Interviewer: The target is an HPt (histidine phosphotransfer) domain protein from an Acidobacteriota bacterium, and the binder is a 94-residue miniprotein.

The target sequence: MRGRKTLDAQALLATVDGDKEFLRRLVDLFFESCPGYLSEMRDSIARGHREGFCKAAHALKGGLGALHADASFDPALQMERIGREGNLAEAGQLQTVLEQELELLRPALTDLAERGAG

The starting binder: SKEEKKLKKQRLRLLRFMKKLAKIKKENNEDLDDDDFEFPDDEELEGFDPDAELAIANNFLKKVDKAVKEMIKKLFKEFAEKIKKLKKKKKKNQ

Folding the sequences together gives this model.
Amino acid sequence: MRGRKTLDAQALLATVDGDKEFLRRLVDLFFESCPGYLSEMRDSIARGHREGFCKAAHALKGGLGALHADASFDPALQMERIGREGNLAEAGQLQTVLEQELELLRPALTDLAERGAG
Amino acid sequence: SKEEKKLKKQRLRLLRFMKKLAKIKKENNEDLDDDDFEFPDDEELEGFDPDAELAIANNFLKKVDKAVKEMIKKLFKEFAEKIKKLKKKKKKNQ
């Protein structure tokens, strides 16, 4: 892990042109989708289903990149690589790291959307 | 109307968001190397009706990850539907 920021707030605000109503809606929609992807990744680890695991990790990585969530992006990228390379034995620990970073990310994004430029 | 202008600004912001994402992905050498895909400039986007905006958004959405695609598609449909409802209200009041 690169020890990156939970959220690059300046980059994200620039990407949404400072529009906190738009940002809030993006954040809501992203976190509506997260549980489904995380559940699919957990189920895929348990079943050894590499392709499903890789696809879910890829989808989360893309959303995290769009939100400039560097600390969560890095473990999601590594999980995608694990899905392609077939070594799911290490995936469970990495998913725990990802879930911990997402727990930090949610309040950071919510706070930015409520206290962003207005 | 004031409401119609606000909704158009919100839709334009979504389109600009997609344009910025395309730039970031291209700079990172991600899967946006389709030479036929190019976002219109901001002045062209301001002149488009909601159907034209959807067509441009759909071309972009072929190239993004599923989570981003689902978020953008839902937002764009919501804004376009709100604009259509406002146009229907204007015709009904005439």
């Amino acid at each position: 892990m690169r020890g990156r920021k939970t959220l690059d707030a300046q980059a994200l605000l620039a990407t949404v042109d400072g529009d906190k109503e738009f940002l809030r809606r993006l954040v809501d929609l992203f976190f509506e989708s997260c549980p489904g992807y995380l559940s699919e990744m957990r189920d895929s680890i348990a079943r050894g289903h590499r392709e499903g695991f890789c696809k879910a990790a890829h989808a989360l990585k893309g959303g995290l990149g769009a939100l400039h969530a560097d600390a969560s992006f890095d473990p999601a990228l590594q999980m995608e690589r694990i899905g392609r390379e077939g070594n799911l034995a290490e995936a469970g620990q990495l998913q725990t790291v990802l879930e911990q970073e997402l727990e930090l990310l949610r309040p950071a994004l919510t706070d930015l959307a409520e206290r962003g430029a207005g | 109307s004031k409401e119609e202008k606000k909704l158009k600004k919100q839709r334009l912001r979504l389109l600009r968001f997609m344009k910025k994402l395309a730039k970031i992905k291209k700079e990172n050498n991600e899967d946006l190397d389709d030479d036929d895909f190019e976002f219109p400039d901001d002045e062209e986007l301001e002149g488009f009706d909601p159907d034209a905006e959807l067509a441009i958004a759909n071309n972009f959405l072929k190239k993004v990850d599923k989570a981003v695609k689902e978020m953008i598609k839902k937002l764009f449909k919501e804004f376009a539907e709100k604009i259509k409802k406002l146009k229907k209200k204007k015709k009904k009041n005439q």

What is the site like?

Designer: It is mostly helical. The target's Phe22, Leu26, Leu29 and Phe30 offer a hydrophobic surface, alongside charged Asp17, Asp19 and Arg25. Another stretch runs from its His58 past Gly62 and Ala66 to His68. The binder approaches mainly with its first and fourth helices. Every structure and binding outcome here is a computer prediction, not a measurement.

Interviewer: The binder's Lys20 touches the target's Thr15, hydrogen-bonds to its Ala14 backbone and pairs with its Asp17, while Glu78 forms a salt bridge with target Arg25. Will the target be bound less tightly after Lys20→Arg/Glu78→Gln?

Designer: Yes, far less tightly, the prediction says, and no reliable pose emerges. Glutamine gives up the negative charge and arginine has a bulkier tip, so either could be responsible.

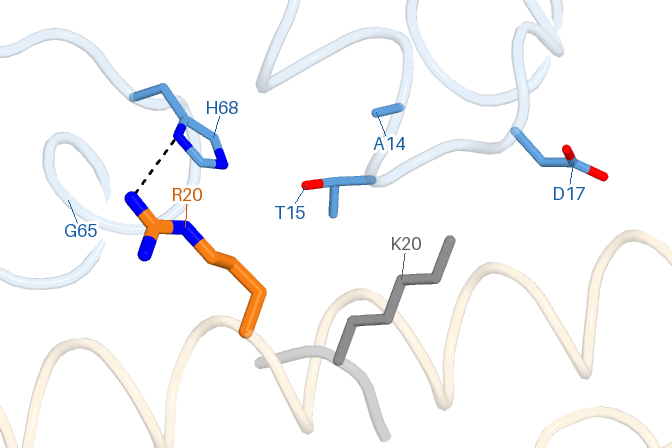
Lys20→Arg near target Ala14, Thr15 and Asp17, with the old side chain gray, the new one orange and target residues blue. Each close-up shows one of several predicted models, with close polar atoms joined by dashes; only those that persist from model to model count as bonds in the text.

Interviewer: Binder Lys6 grazes target Glu21, and Phe79 has no lasting contact. What is the expected affinity change for Lys6→Arg/Phe79→Leu?

Designer: An increase, making this the incumbent, the design to beat. Arg6 forms a salt bridge with target Glu21, while Leu79 stays off the target. Arginine's longer reach may help, though the two effects can't be separated.

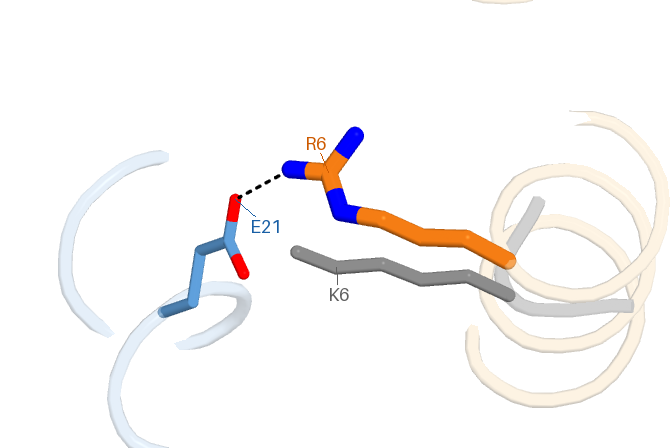
Lys6→Arg beside target Glu21.

Interviewer: Binder Lys66 brushes target Tyr37 and Ala59, and Glu78 lies against target Arg25, pairing with it. What does Lys66→Glu/Glu78→Arg do to affinity?

Designer: It lowers predicted affinity sharply, leaving no dependable pose. Both charges are reversed, and Arg78 would plausibly repel the target's arginine.

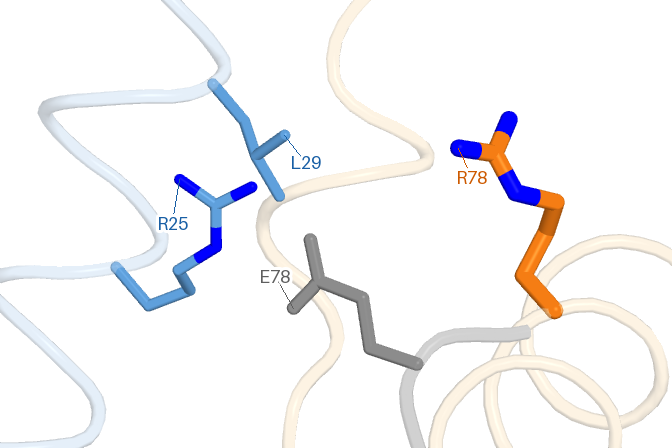
Glu78→Arg near target Arg25 and Leu29, overlaid on the earlier design's pose.

Interviewer: Binder Phe17 rests on target Thr15, Val16, Phe22 and Leu26, and Glu78 has its bridge. Is Phe17→Leu/Glu78→Lys a gain or a loss?

Designer: Seemingly a heavy loss, with the model unsure where the binder sits. Leucine probably fills less of that hydrophobic patch, and lysine again sets like charges together.

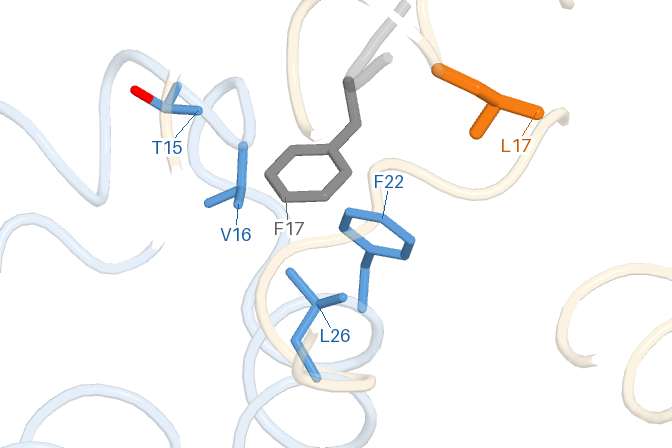
Phe17→Leu among target Thr15, Val16, Phe22 and Leu26, overlaid on the earlier design's pose.

Interviewer: Binder Ala67 touches target Tyr37 and Ala59, its backbone hydrogen-bonding to the tyrosine, and Glu78 still meets target Arg25. Evaluate Ala67→Gly/Glu78→Asp: better, worse or equivalent?

Designer: A better binder by prediction, and the new incumbent. Asp78 keeps the salt bridge, while Gly67 only skims its former partners. Binder Val68 now meets target Gly62, and binder Asp65 loses its hydrogen bond to target His58. Dropping a methyl group may let the helix settle differently, but the contacts don't clearly explain the gain.

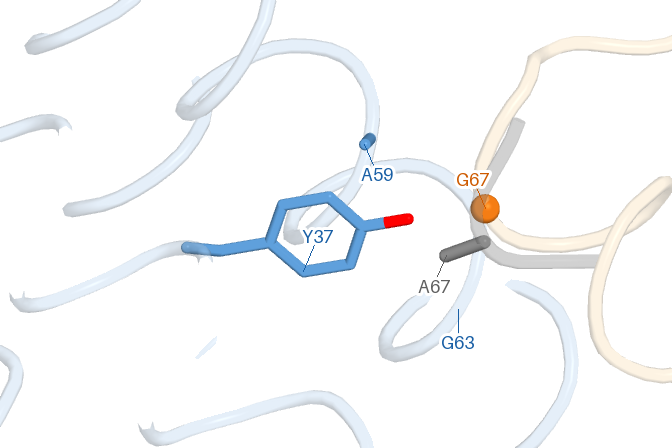
Ala67→Gly near target Tyr37, Ala59 and Gly63.

Interviewer: Neither Gln10 nor Ile56 of the binder holds a steady contact. Will the target be bound less tightly after Gln10→Leu/Ile56→Met?

Designer: Yes, much less tightly in the model, which finds no convincing pose. No lost contact accounts for it.

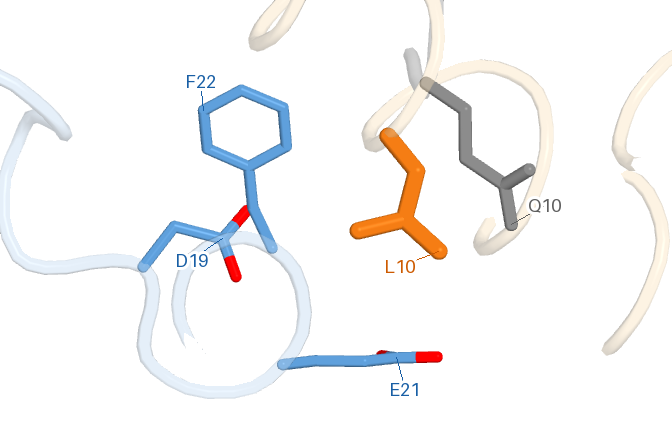
Gln10→Leu near target Asp19, Glu21 and Phe22.

Interviewer: Binder Arg11, like Gln10, has no regular partner on the target. What change is expected for Gln10→Leu/Arg11→Ile?

Designer: A large decrease, again without a trustworthy pose. Leu10 is common to both variants and may be ill suited to the target's nearby acidic residues, but it never appears alone.

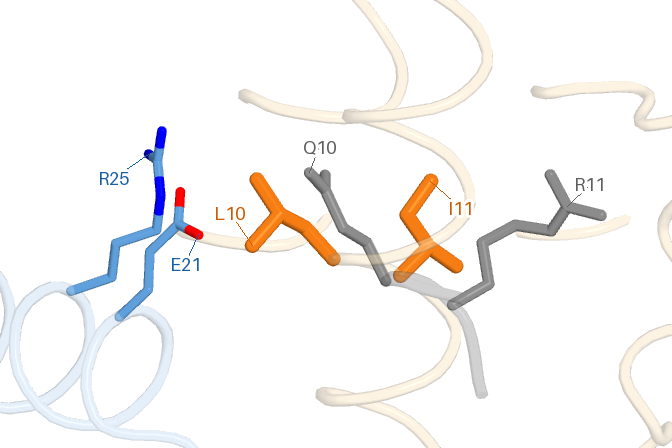
Gln10→Leu/Arg11→Ile near target Glu21 and Arg25.

Interviewer: Binder Asp65, in a loop, leans on target His58, and Lys82 has no stable contact. What does Asp65→Pro/Lys82→Glu do to affinity?

Designer: It lowers computed affinity. Pro65 only grazes target Gly62, and Glu82 finds no partner, although binder Met71 gains target Leu26. Losing the histidine contact or stiffening the loop could be the cost.

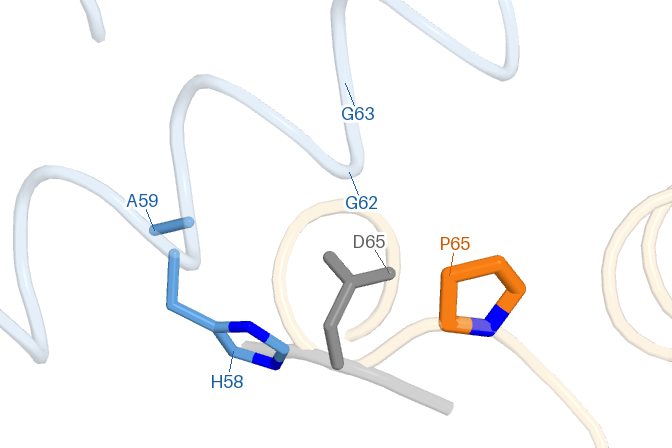
Asp65→Pro near target His58, Ala59 and Gly62.

Interviewer: Binder Lys20 still engages target Ala14, Thr15 and Asp17, and Asp78 pairs with target Arg25. Is Lys20→Arg/Asp78→Trp a gain or a loss?

Designer: A large predicted loss. Arg20 keeps the hydrogen bond and salt bridge but leaves target Thr15, and Trp78 lies against target Arg25 with no charge to pair. Binder Phe17 loses target Val16, while binder Gln10 gains a hydrogen bond to target Glu21. Bulk seems a poor substitute for the acid, though Arg20 may share the blame.

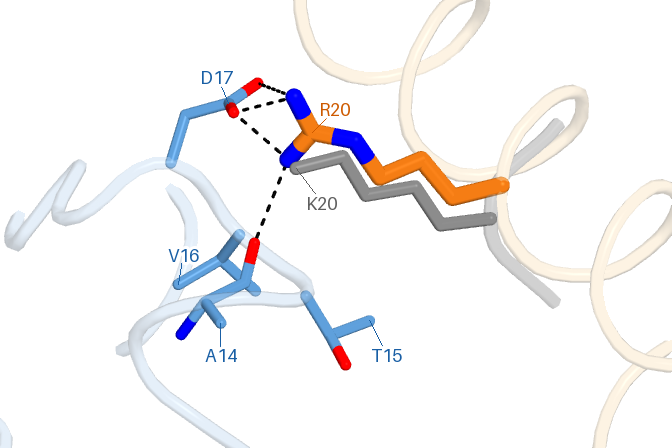
Lys20→Arg beside target Ala14, Thr15, Val16 and Asp17.

Interviewer: Binder Arg13 lies on target Phe22 and forms salt bridges with target Asp17 and Asp19. Val68 touches target Gly62. How does Arg13→His/Val68→Asn rate?

Designer: As a far worse binder, computationally. His13 still touches those residues and hydrogen-bonds to the target's Val16 backbone, but both bridges disappear. Asn68 hydrogen-bonds to the target's Gly62 backbone. The new bonds apparently can't replace the charge pairing and nonpolar contact.

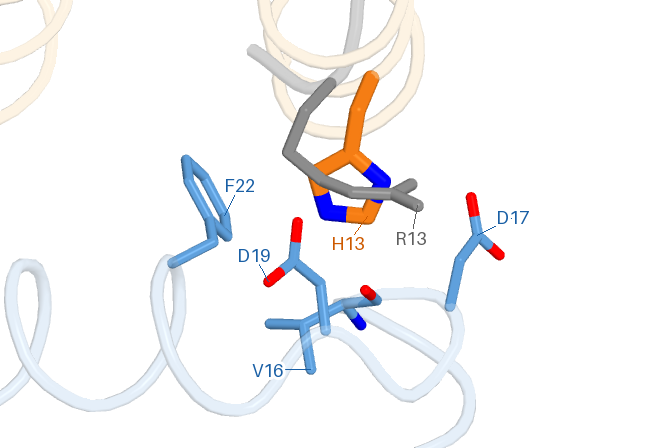
Arg13→His among target Val16, Asp17, Asp19 and Phe22.

Interviewer: Binder Phe17 covers its hydrophobic patch, and Glu70 just reaches target Tyr37. Will the target be bound less tightly after Phe17→Leu/Glu70→Asp?

Designer: Yes, predicted binding drops steeply and the pose becomes uncertain. Since Glu70 has little contact to lose, suspicion falls again on removing the aromatic ring.

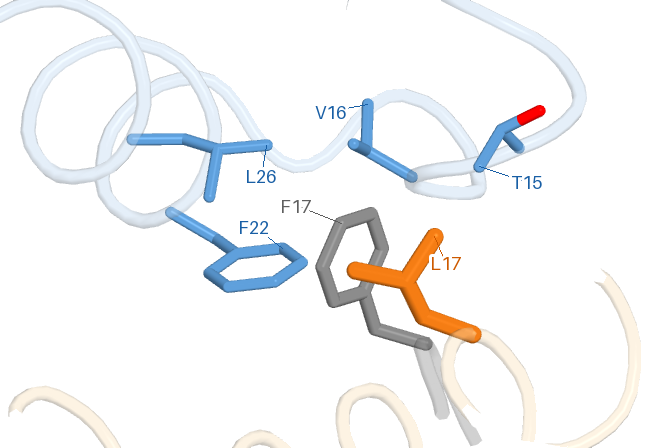
Phe17→Leu against target Thr15, Val16, Phe22 and Leu26.

Interviewer: Binder Lys20 and Asp78 pair with target Asp17 and Arg25, respectively. What is the expected change for Lys20→Glu/Asp78→His?

Designer: A large decrease, with no settled pose. Glu20 would put acid beside acid, and histidine lacks the negative charge, so both salt bridges are probably forfeited.

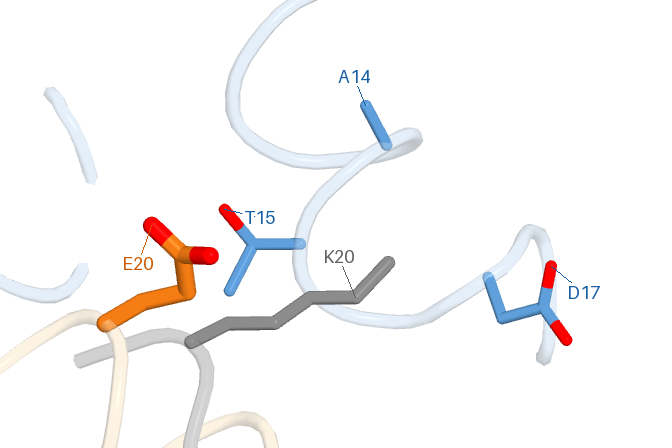
Lys20→Glu near target Ala14, Thr15 and Asp17.

Interviewer: Binder Arg13 and Lys20 both pair with target Asp17, and Arg13 also reaches target Asp19 and Phe22. What does Arg13→Gly/Lys20→Arg do to affinity?

Designer: It lowers it greatly in the model, and the binder can't be placed reliably. Glycine removes the charged side chain and may loosen the helix. Arg20 also remains suspect, though it always comes with another disruptive replacement.

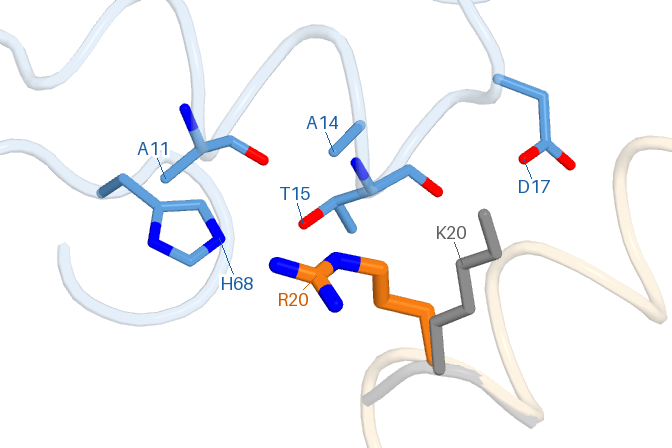
Lys20→Arg near target Ala14, Thr15 and Asp17, overlaid on the earlier design's pose.

Interviewer: Binder Leu21 sits against target Ala66, and Glu70 brushes target Tyr37. Is Leu21→Gly/Glu70→Ala a gain or a loss?

Designer: Seemingly a severe loss, with no credible modelled pose. Glycine would leave a gap over the target's alanine, and Ala70 has no side chain able to hydrogen-bond.

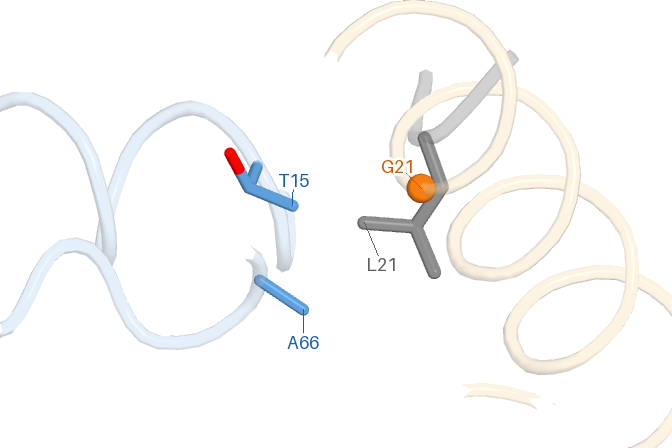
Leu21→Gly near target Thr15 and Ala66.

Interviewer: Binder Leu21 has that same contact, and Asp34, in a loop, has nothing steady. Evaluate Leu21→Met/Asp34→Glu.

Designer: A worse binder, as predicted. Met21 still touches target Ala66 and Glu34 stays free, but binder Asp65 slips off target His58. The longer, more flexible methionine may fit less neatly.

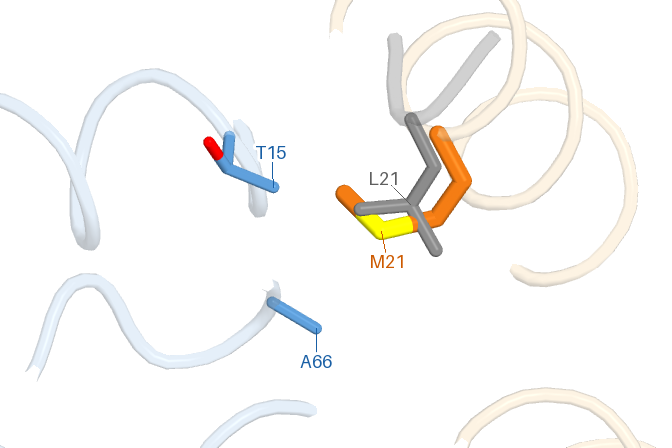
Leu21→Met near target Thr15 and Ala66.

Interviewer: Binder Leu21 meets target Ala66, while Asp41 and Lys63 lack lasting contacts. Will the target be bound less tightly after Leu21→Val/Asp41→Glu/Lys63→Arg?

Designer: No, more tightly by prediction, so this becomes the incumbent. Val21 keeps the contact, and neither Glu41 nor Arg63 acquires one. A compact nonpolar group may suit the spot, between glycine's absence and methionine's length, but the three replacements share the credit.

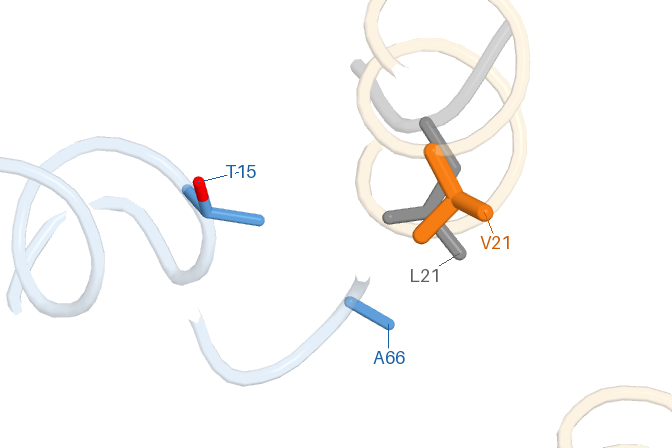
Leu21→Val near target Thr15 and Ala66.

Interviewer: Binder Val68 now skims target Gly62, Gly63 and Ala66, and Asp78 pairs with target Arg25. What change is expected for Val68→Arg/Asp78→Ser?

Designer: A large decrease, and no pose to rely on. Arginine may be too big and polar so near the target's backbone, and serine can't form the salt bridge.

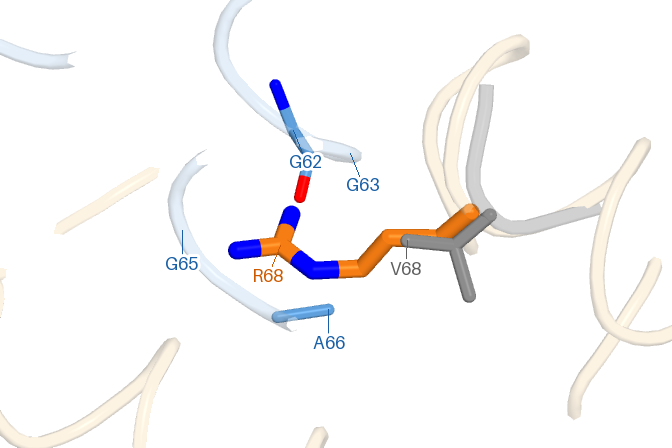
Val68→Arg near target Gly62, Gly63 and Ala66.

Interviewer: Binder Ile24 rests on target His68, Asn28 has no steady partner, and Asp31 hydrogen-bonds to target His58. What does Ile24→Lys/Asn28→Glu/Asp31→Glu do to affinity?

Designer: It lowers predicted affinity a great deal. Lys24 still touches target His68 and Glu28 stays unengaged, but Glu31 loses the hydrogen bond. Its extra carbon may misplace the acid, and lysine may pack less well than isoleucine.

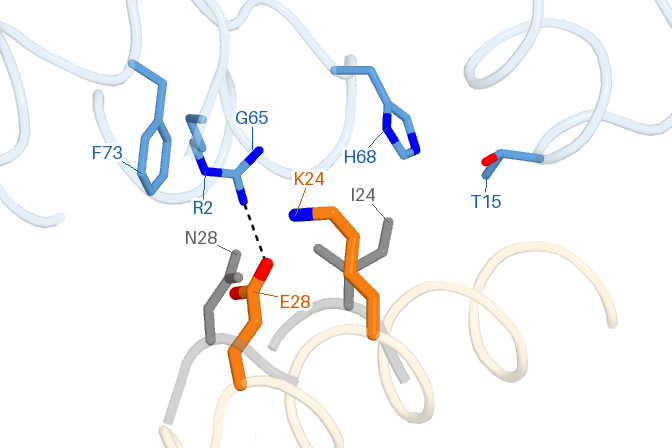
Ile24→Lys/Asn28→Glu near target Thr15, His68 and Phe73.

Interviewer: Binder Glu70 only grazes target Tyr37, and Ala80 has no regular contact. Is Glu70→Asp/Ala80→Met a gain or a loss?

Designer: A predicted gain, and the new incumbent. Asp70 hydrogen-bonds to target Tyr37, while Met80 stays off the target. Binder Met71 trades target Leu29 for Leu26, Gly63 and Leu67, and binder Leu75 leaves target Phe22. The shorter acid may help reseat the helix, which would point to Leu17 as the trouble when it accompanies Asp70.

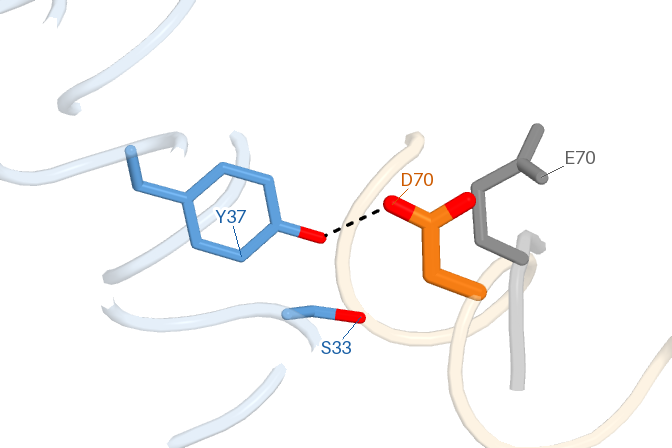
Glu70→Asp near target Ser33 and Tyr37.

Interviewer: Which design is best overall?

Designer: That one, predicted to bind far better than the start, with a confidently modelled interface. It carries Lys6→Arg, Leu21→Val, Asp41→Glu, Lys63→Arg, Ala67→Gly, Glu70→Asp, Glu78→Asp, Phe79→Leu and Ala80→Met.

Its sequence: SKEEKRLKKQRLRLLRFMKKVAKIKKENNEDLDDDDFEFPEDEELEGFDPDAELAIANNFLKRVDKGVKDMIKKLFKDLMEKIKKLKKKKKKNQ

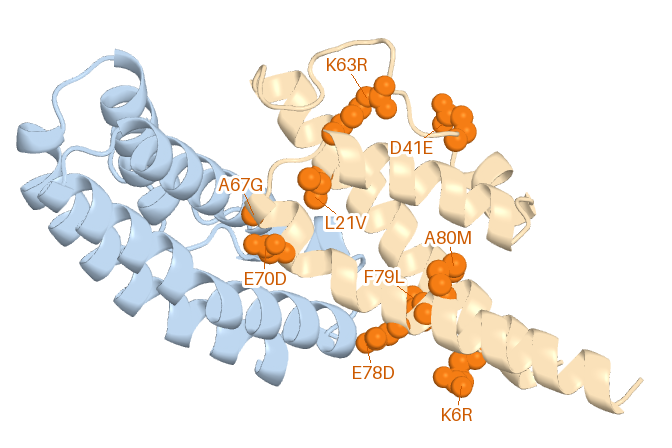
The final complex, with the target pale blue, the binder pale orange and side chains that differ from the start as orange spheres.

Interviewer: What does this target want from a binder?

Designer: The predictions favor a hydrophobic center framed by matched charges. On the binder's first helix, Arg13, Arg16 and Lys20 pair with target Asp17, and Arg13 with target Asp19 too. Aromatic Phe17 covers the patch around target Phe22, compact Val21 meets target Ala66, and Ile24 meets target His68. On its fourth helix, nonpolar Met71 and Leu75 cover target Leu26, Leu29 and Phe30. Short binder acids secure the edges: Asp31 at target His58, Asp70 at target Tyr37 and Asp78 at target Arg25.

They disfavor losing the acid at binder position 78, replacing Arg13 or Lys20, shrinking Phe17, and putting leucine at 10, glycine at 21 or polar groups at 68. Because the replacements always come in combination, each preference is an inference.